Biochemist: This site on the DUF493 domain-containing protein from Flavobacteriales sets leucine and isoleucine among acidic and basic side chains. How does a nanobody cover the greasy part while satisfying the charges around it? Here are the sequences, each numbered sequentially rather than by an antibody scheme.

Target: MTSSQNSEEFYQRFLEKLKISHSWPGMYMFKFIMPTNSSYVDELILIFKDFDINISKKYSSNRKFLSISINIRLDLPEEVIKLYKKTRHFKGLIRL

Starting nanobody: EVQLVESGGGLVQAGGSLRLSCVASGITVSKRQMAWYRQPPGNERDWVATIYKDKPYYADSVKGRFTVSRDNAKNTLYLQMNSLEPEDTATYYCWDNADDIWGQGTLVTVSS

Predicted complex (target, then binder):
């Protein structure tokens, strides 16, 4: 049994939505939620540094969670999918 | 076709040193964000070090002991590992961020 087929179906549907909801080339915003003390924050941000990005960070009101928003210029919607796939191993990461 | 081939792993006593190499083909290492990851036996893959625009970045667990570097003439990424501890035992992987390409890994075993 493998979850890769379900993941591929999800990404294909997401790709189709990206094609109609955004202009390409264009700007896309990744929004990530994680526990405030997550050890992988620097690693996560480095994944995106090959691109022209703007990053903002916000804490939840009780400071238990950190929100990271990454505005990024991408040429193709497939690049969004590739970037999300690189983040699959981060424990406790919520991708909005 | 992009290929990354790690080498230099082996058995080493605690306190010892080892240098890992990652020879790349199909990309120019000096133009890429490149990284080392490691997977301890029975555990998840952990980030070790990244080199980006000649600036190194390190996980807290290896700072001061490990150095990432590259040799542009040989198109090779290096990881110099000093003051090795048994907890450094893992398979070490080279990674190219842009294409999300991994090497096959090289095993490092640190004995006490």
């Amino acid at each position: 049994m493998t979850s890769s087929q379900n993941s591929e179906e999800f990404y294909q549907r997401f790709l189709e939505k990206l094609k109609i909801s955004h202009s390409w080339p264009g700007m896309y915003m990744f929004k990530f939620i994680m526990p405030t003390n997550s050890s992988y924050v620097d690693e996560l941000i480095l994944i995106f540094k090959d691109f022209d990005i703007n990053i903002s960070k916000k804490y939840s009101s009780n400071r238990k969670f950190l929100s990271i928003s990454i505005n990024i210029r991408l040429d193709l919607p497939e690049e969004v999918i590739k970037l999300y796939k690189k983040t699959r191993h981060f424990k406790g990461l919520i991708r909005l | 076709e992009v290929q990354l081939v790690e080498s230099g792993g082996g058995l080493v006593q605690a306190g010892g040193s080892l240098r890992l190499s990652c020879v790349a083909s199909g990309i120019t290492v000096s133009k890429r964000q490149m990284a080392w990851y490691r997977q301890p036996p029975g555990n998840e893959r952990d980030w070790v070090a990244t080199i980006y625009k000649d600036k190194p970045y390190y996980a807290d667990s290896v700072k001061g002991r490990f150095t990432v570097s590259r040799d542009n003439a040989k198109n090779t990424l290096y990881l110099q590992m000093n003051s090795l501890e048994p907890e450094d035992t893992a398979t070490y992987y080279c990674w190219d961020n842009a294409d999300d390409i991994w090497g096959q890994g090289t095993l490092v075993t640190v004995s006490s």

Structural biologist: All the structures and binding effects here are computed, and none is measured. Each step makes one substitution in the reference, meaning the best design so far.

Biochemist: What does N97L in CDR3 do?

Structural biologist: It is predicted to improve binding and becomes the reference. Asparagine hydrogen-bonds to the target's D50, K86 and I47 backbone. Leucine gives those up, keeps a main-chain bond to K86, and rests against I47 and K86. Elsewhere, three hydrogen bonds disappear while the binder's Y37 gains one to target H89, so the benefit may not be purely local.

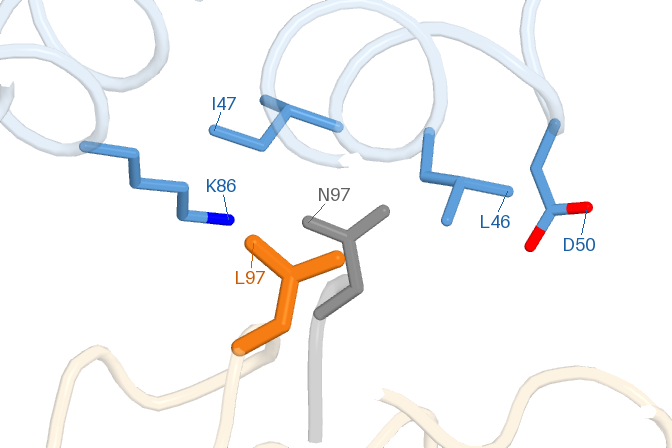
N97L beside target L46, I47, D50 and K86, with the old side chain gray, the new one orange and target residues blue. In every panel, a dashed line is a polar contact in that particular model; the description keeps to bonds found in a majority of the models.

Biochemist: And Y52K in CDR2?

Structural biologist: That is predicted to impair binding severely. Tyrosine lies against the target's L46, K49 and D50 and hydrogen-bonds to D50. Lysine might seem a natural partner for that aspartate, but it yields no reliable pose, so charge alone appears insufficient.

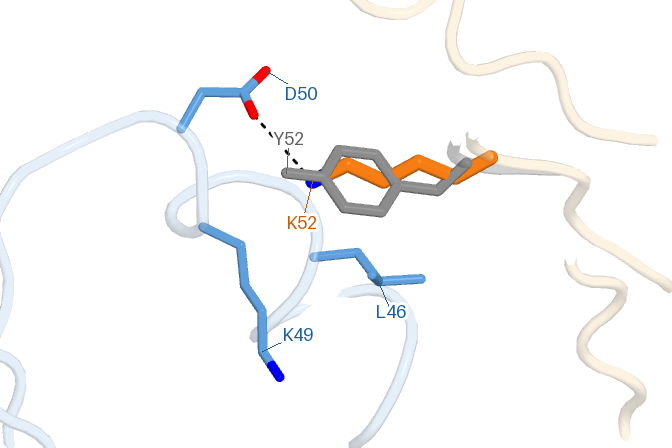
Y52K with target L46, K49 and D50.

Biochemist: What about T50I, also in CDR2?

Structural biologist: It is predicted to be very harmful. Threonine touches target L46 and hydrogen-bonds to target E43. Isoleucine leaves the binding mode uncertain, plausibly because it has no hydroxyl to offer the carboxylate.

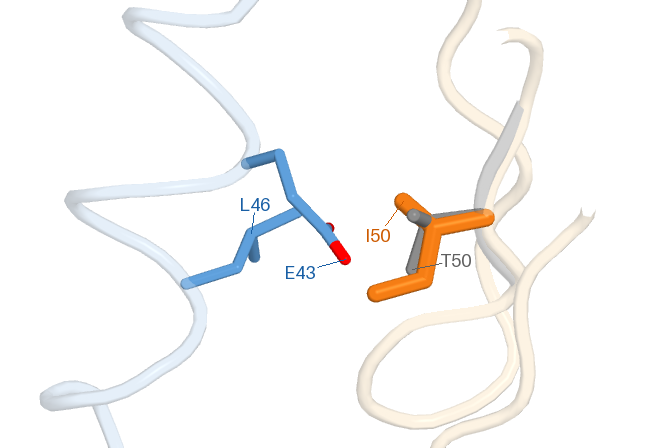
T50I laid onto the earlier design's pose, with target E43 and L46.

Biochemist: How does Y57R fare in the same loop?

Structural biologist: Binding is predicted to be badly impaired. The tyrosine sits against target L46, and with arginine no dependable complex emerges. A flexible, charged chain is probably a poor cover for leucine.

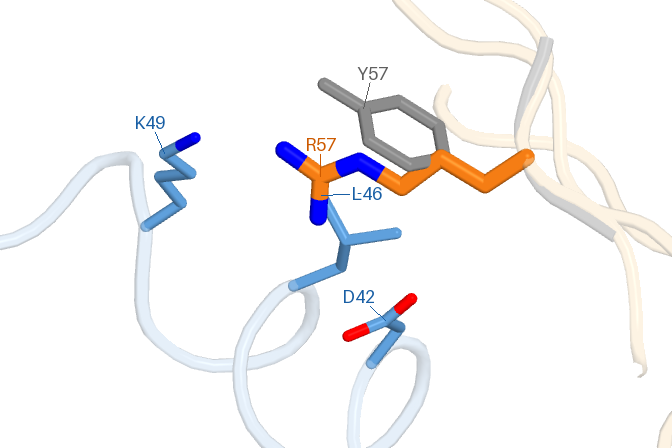
Y57R laid onto the earlier design's pose, with target D42, L46 and K49.

Biochemist: What happens with A35Y in CDR1?

Structural biologist: This substitution is predicted to be strongly harmful. Alanine only grazes target E43, and the tyrosine variant cannot be placed with confidence. There may be no room for a ring.

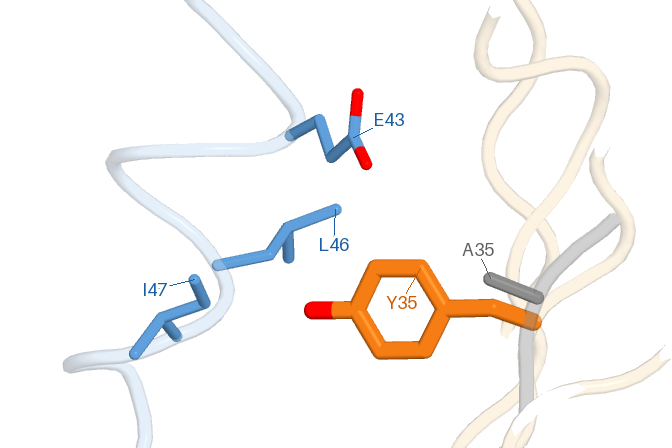
A35Y with target E43, L46 and I47.

Biochemist: And A59M in CDR2?

Structural biologist: It is predicted to be helpful and joins the reference. Alanine hardly reaches the target's loop residue S39, whereas the longer methionine settles against it. That added contact presumably outweighs the packing lost between binder Y37 and target E43.

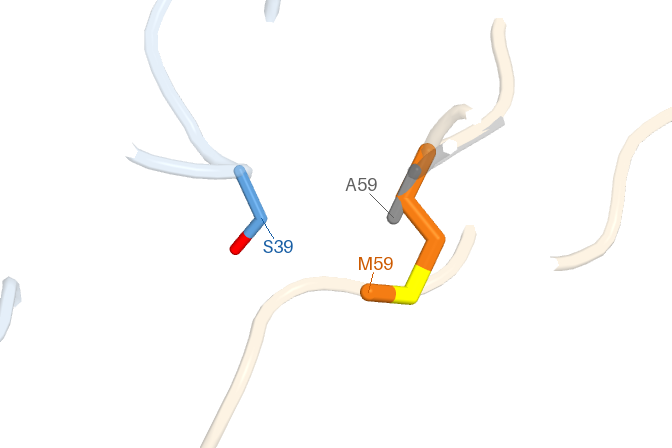
A59M with target S39.

Biochemist: What does L97N do in this background?

Structural biologist: The reversal is predicted to impair binding sharply, so leucine stays. Asparagine recovers its hydrogen bonds to the target's I47 backbone, D50 and K86, but loses leucine's packing, and the pose shifts. Among other changes, binder Y37 and T50 lose their bonds to target H89 and E43. Local polar gains seem to come at a cost elsewhere.

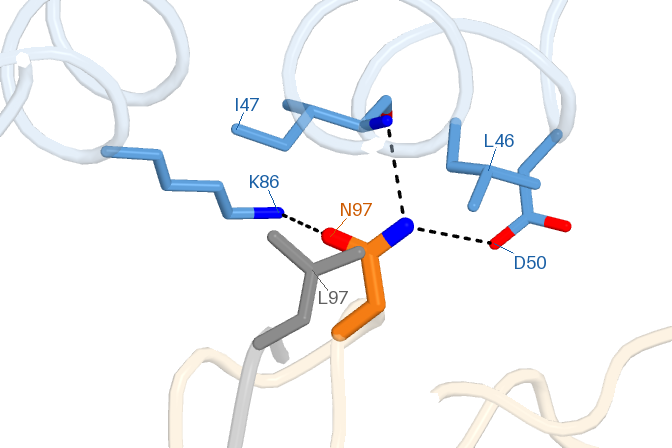
L97N with target L46, I47, D50 and K86.

Biochemist: How about Y52R?

Structural biologist: Arginine is predicted to improve binding and is carried forward. It gives up tyrosine's contact with target L46, still lies along K49, and replaces the hydrogen bond to D50 with a salt bridge. Its longer reach and flat guanidinium, with several hydrogen-bond donors, may explain why it suits this spot when lysine does not.

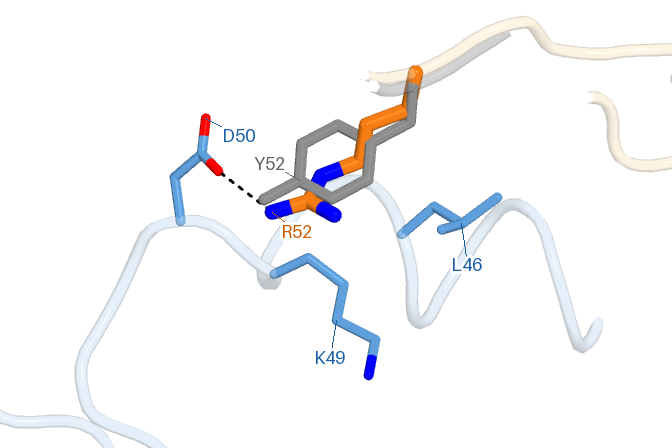
Y52R with target L46, K49 and D50.

Biochemist: What comes of L97F?

Structural biologist: It is predicted to be highly harmful. In this reference, leucine leans on target I47 and bonds to K86 through its main chain. Phenylalanine gives no trustworthy pose, perhaps because its rigid ring is too bulky.

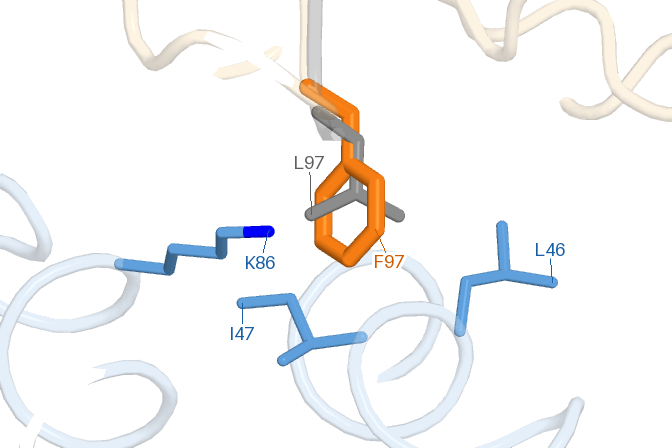
L97F with target L46, I47 and K86.

Biochemist: And T50G?

Structural biologist: Glycine is predicted to impair binding greatly. It removes the side chain that meets target E43 and L46, and the docking becomes uncertain. Both a larger and a smaller replacement now fare badly, which points to their shared lack of a hydroxyl.

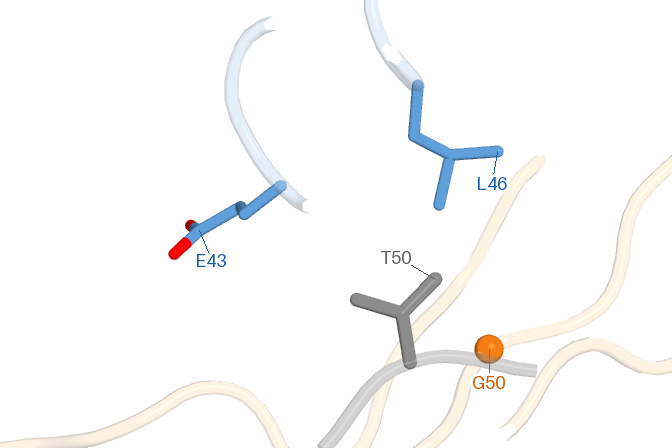
T50G with target E43 and L46.

Biochemist: What about L97G?

Structural biologist: That is predicted to be very harmful, with no convincing complex. Glycine could in principle keep the main-chain bond to target K86, but it offers I47 no side chain and may loosen CDR3.

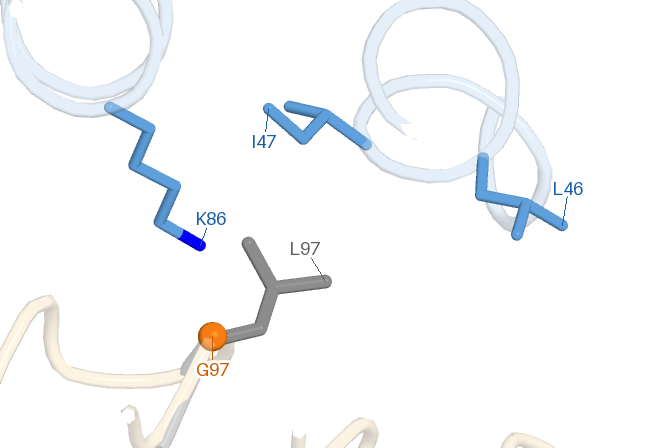
L97G with target L46, I47 and K86.

Biochemist: How does D100I in CDR3 turn out?

Structural biologist: It is predicted to impair binding heavily. Aspartate rests against target K86, in a basic stretch that includes K85 and R88. Isoleucine produces no reliable pose, and the loss of a complementary negative charge is a likely reason.

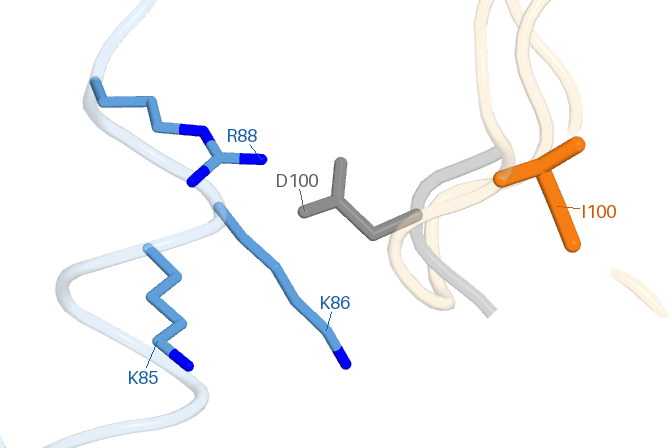
D100I laid onto the earlier design's pose, with target K85, K86 and R88.

Biochemist: And L97N, now with R52 in the binder?

Structural biologist: Here it is predicted to improve binding, and asparagine returns to the reference. It keeps only the main-chain bond to target K86, losing the packing on I47. In the framework, R45 gains contact with target H89, while Y37 loses hydrogen bonds to E43 and H89 and E44 leaves K91. These contacts do not explain the gain. Only Y52R separates this step from the earlier reversal, so the preference at 97 appears to depend on position 52.

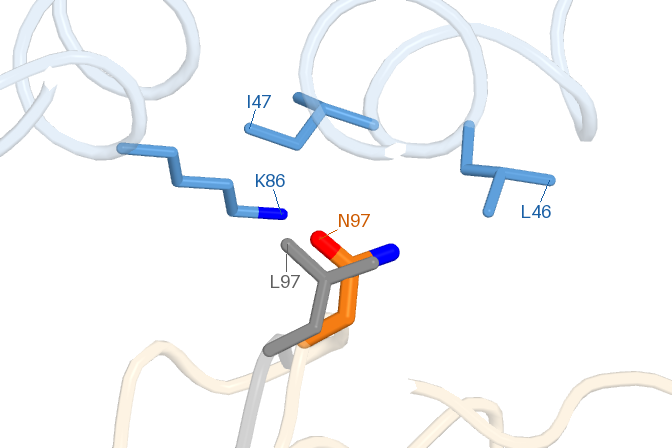
L97N with target L46, I47 and K86.

Biochemist: What does Y57L do?

Structural biologist: It is predicted to be severely harmful. Leucine contacts the target's acidic D42 and E43 instead of L46. Binder W47 and D60 gain contacts, but W47 loses its hydrogen bond to E43, T50 leaves L46, and M59 leaves S39. Hydrophobicity alone seems unable to replace the tyrosine.

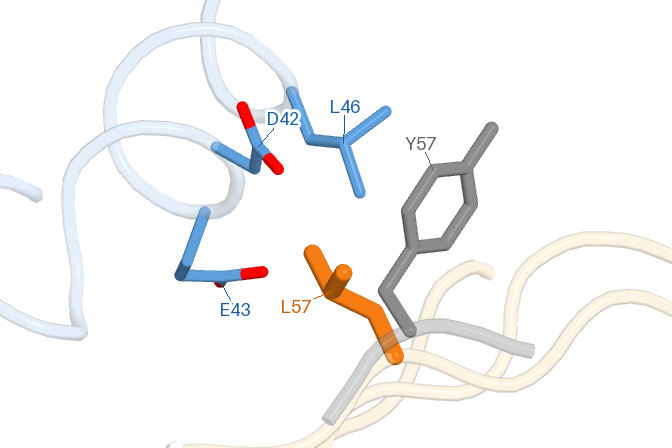
Y57L with target D42, E43 and L46.

Biochemist: And A98G in CDR3?

Structural biologist: It is predicted to be harmless but no real help, so alanine stays. Both residues merely brush target K86, suggesting that the methyl contributes little.

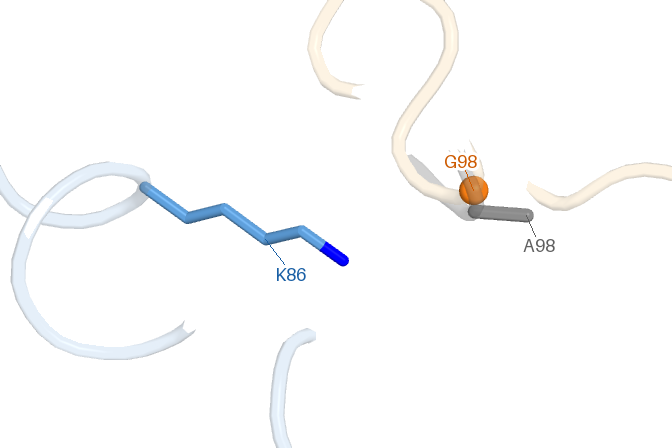
A98G with target K86.

Biochemist: What about Y57K?

Structural biologist: Lysine is predicted to impair binding drastically, and its pose is unresolved. Like arginine and leucine, it lacks the broad ring that tyrosine lays on target L46, which may be what this position needs.

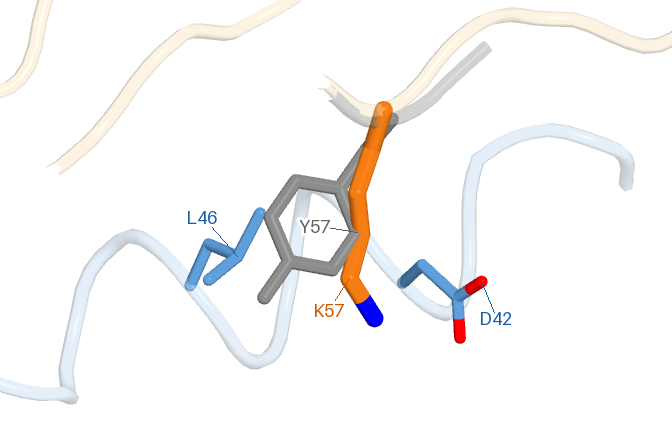
Y57K with target D42 and L46.

Biochemist: Which design comes out best overall?

Structural biologist: The one carrying Y52R and A59M, with N97 restored. It is predicted to bind far better than the start, with a confidently modelled interface.

Its sequence is: EVQLVESGGGLVQAGGSLRLSCVASGITVSKRQMAWYRQPPGNERDWVATIRKDKPYYMDSVKGRFTVSRDNAKNTLYLQMNSLEPEDTATYYCWDNADDIWGQGTLVTVSS

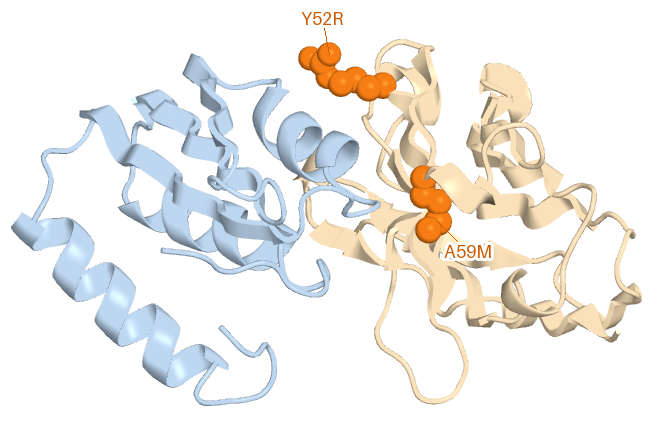
The whole final complex, with the target pale blue, the binder pale orange and side chains that differ from the start as orange spheres.

Biochemist: So what does this target want from a binder?

Structural biologist: The predictions favor surrounding target L46 with binder Q33, T50 and an aromatic Y57, while T50's hydroxyl and W47 hydrogen-bond to target E43. They favor salt bridges from binder R52 to target D50 and from binder D100 to target R88, plus methionine at 59 to reach target S39. Binder W95 covers target I47 and K86, and framework Y37, R45 and W102 gather around target H89, though those residues go unvaried. Position 97 bonds to target K86 through its main chain and prefers a medium-sized side chain, leucine alongside Y52 and asparagine alongside R52.

The predictions argue against tyrosine at 35, losing the hydroxyl at 50, lysine at 52, basic or aliphatic replacements at 57, glycine or phenylalanine at 97, and trading the acid at 100 for a hydrophobic side chain.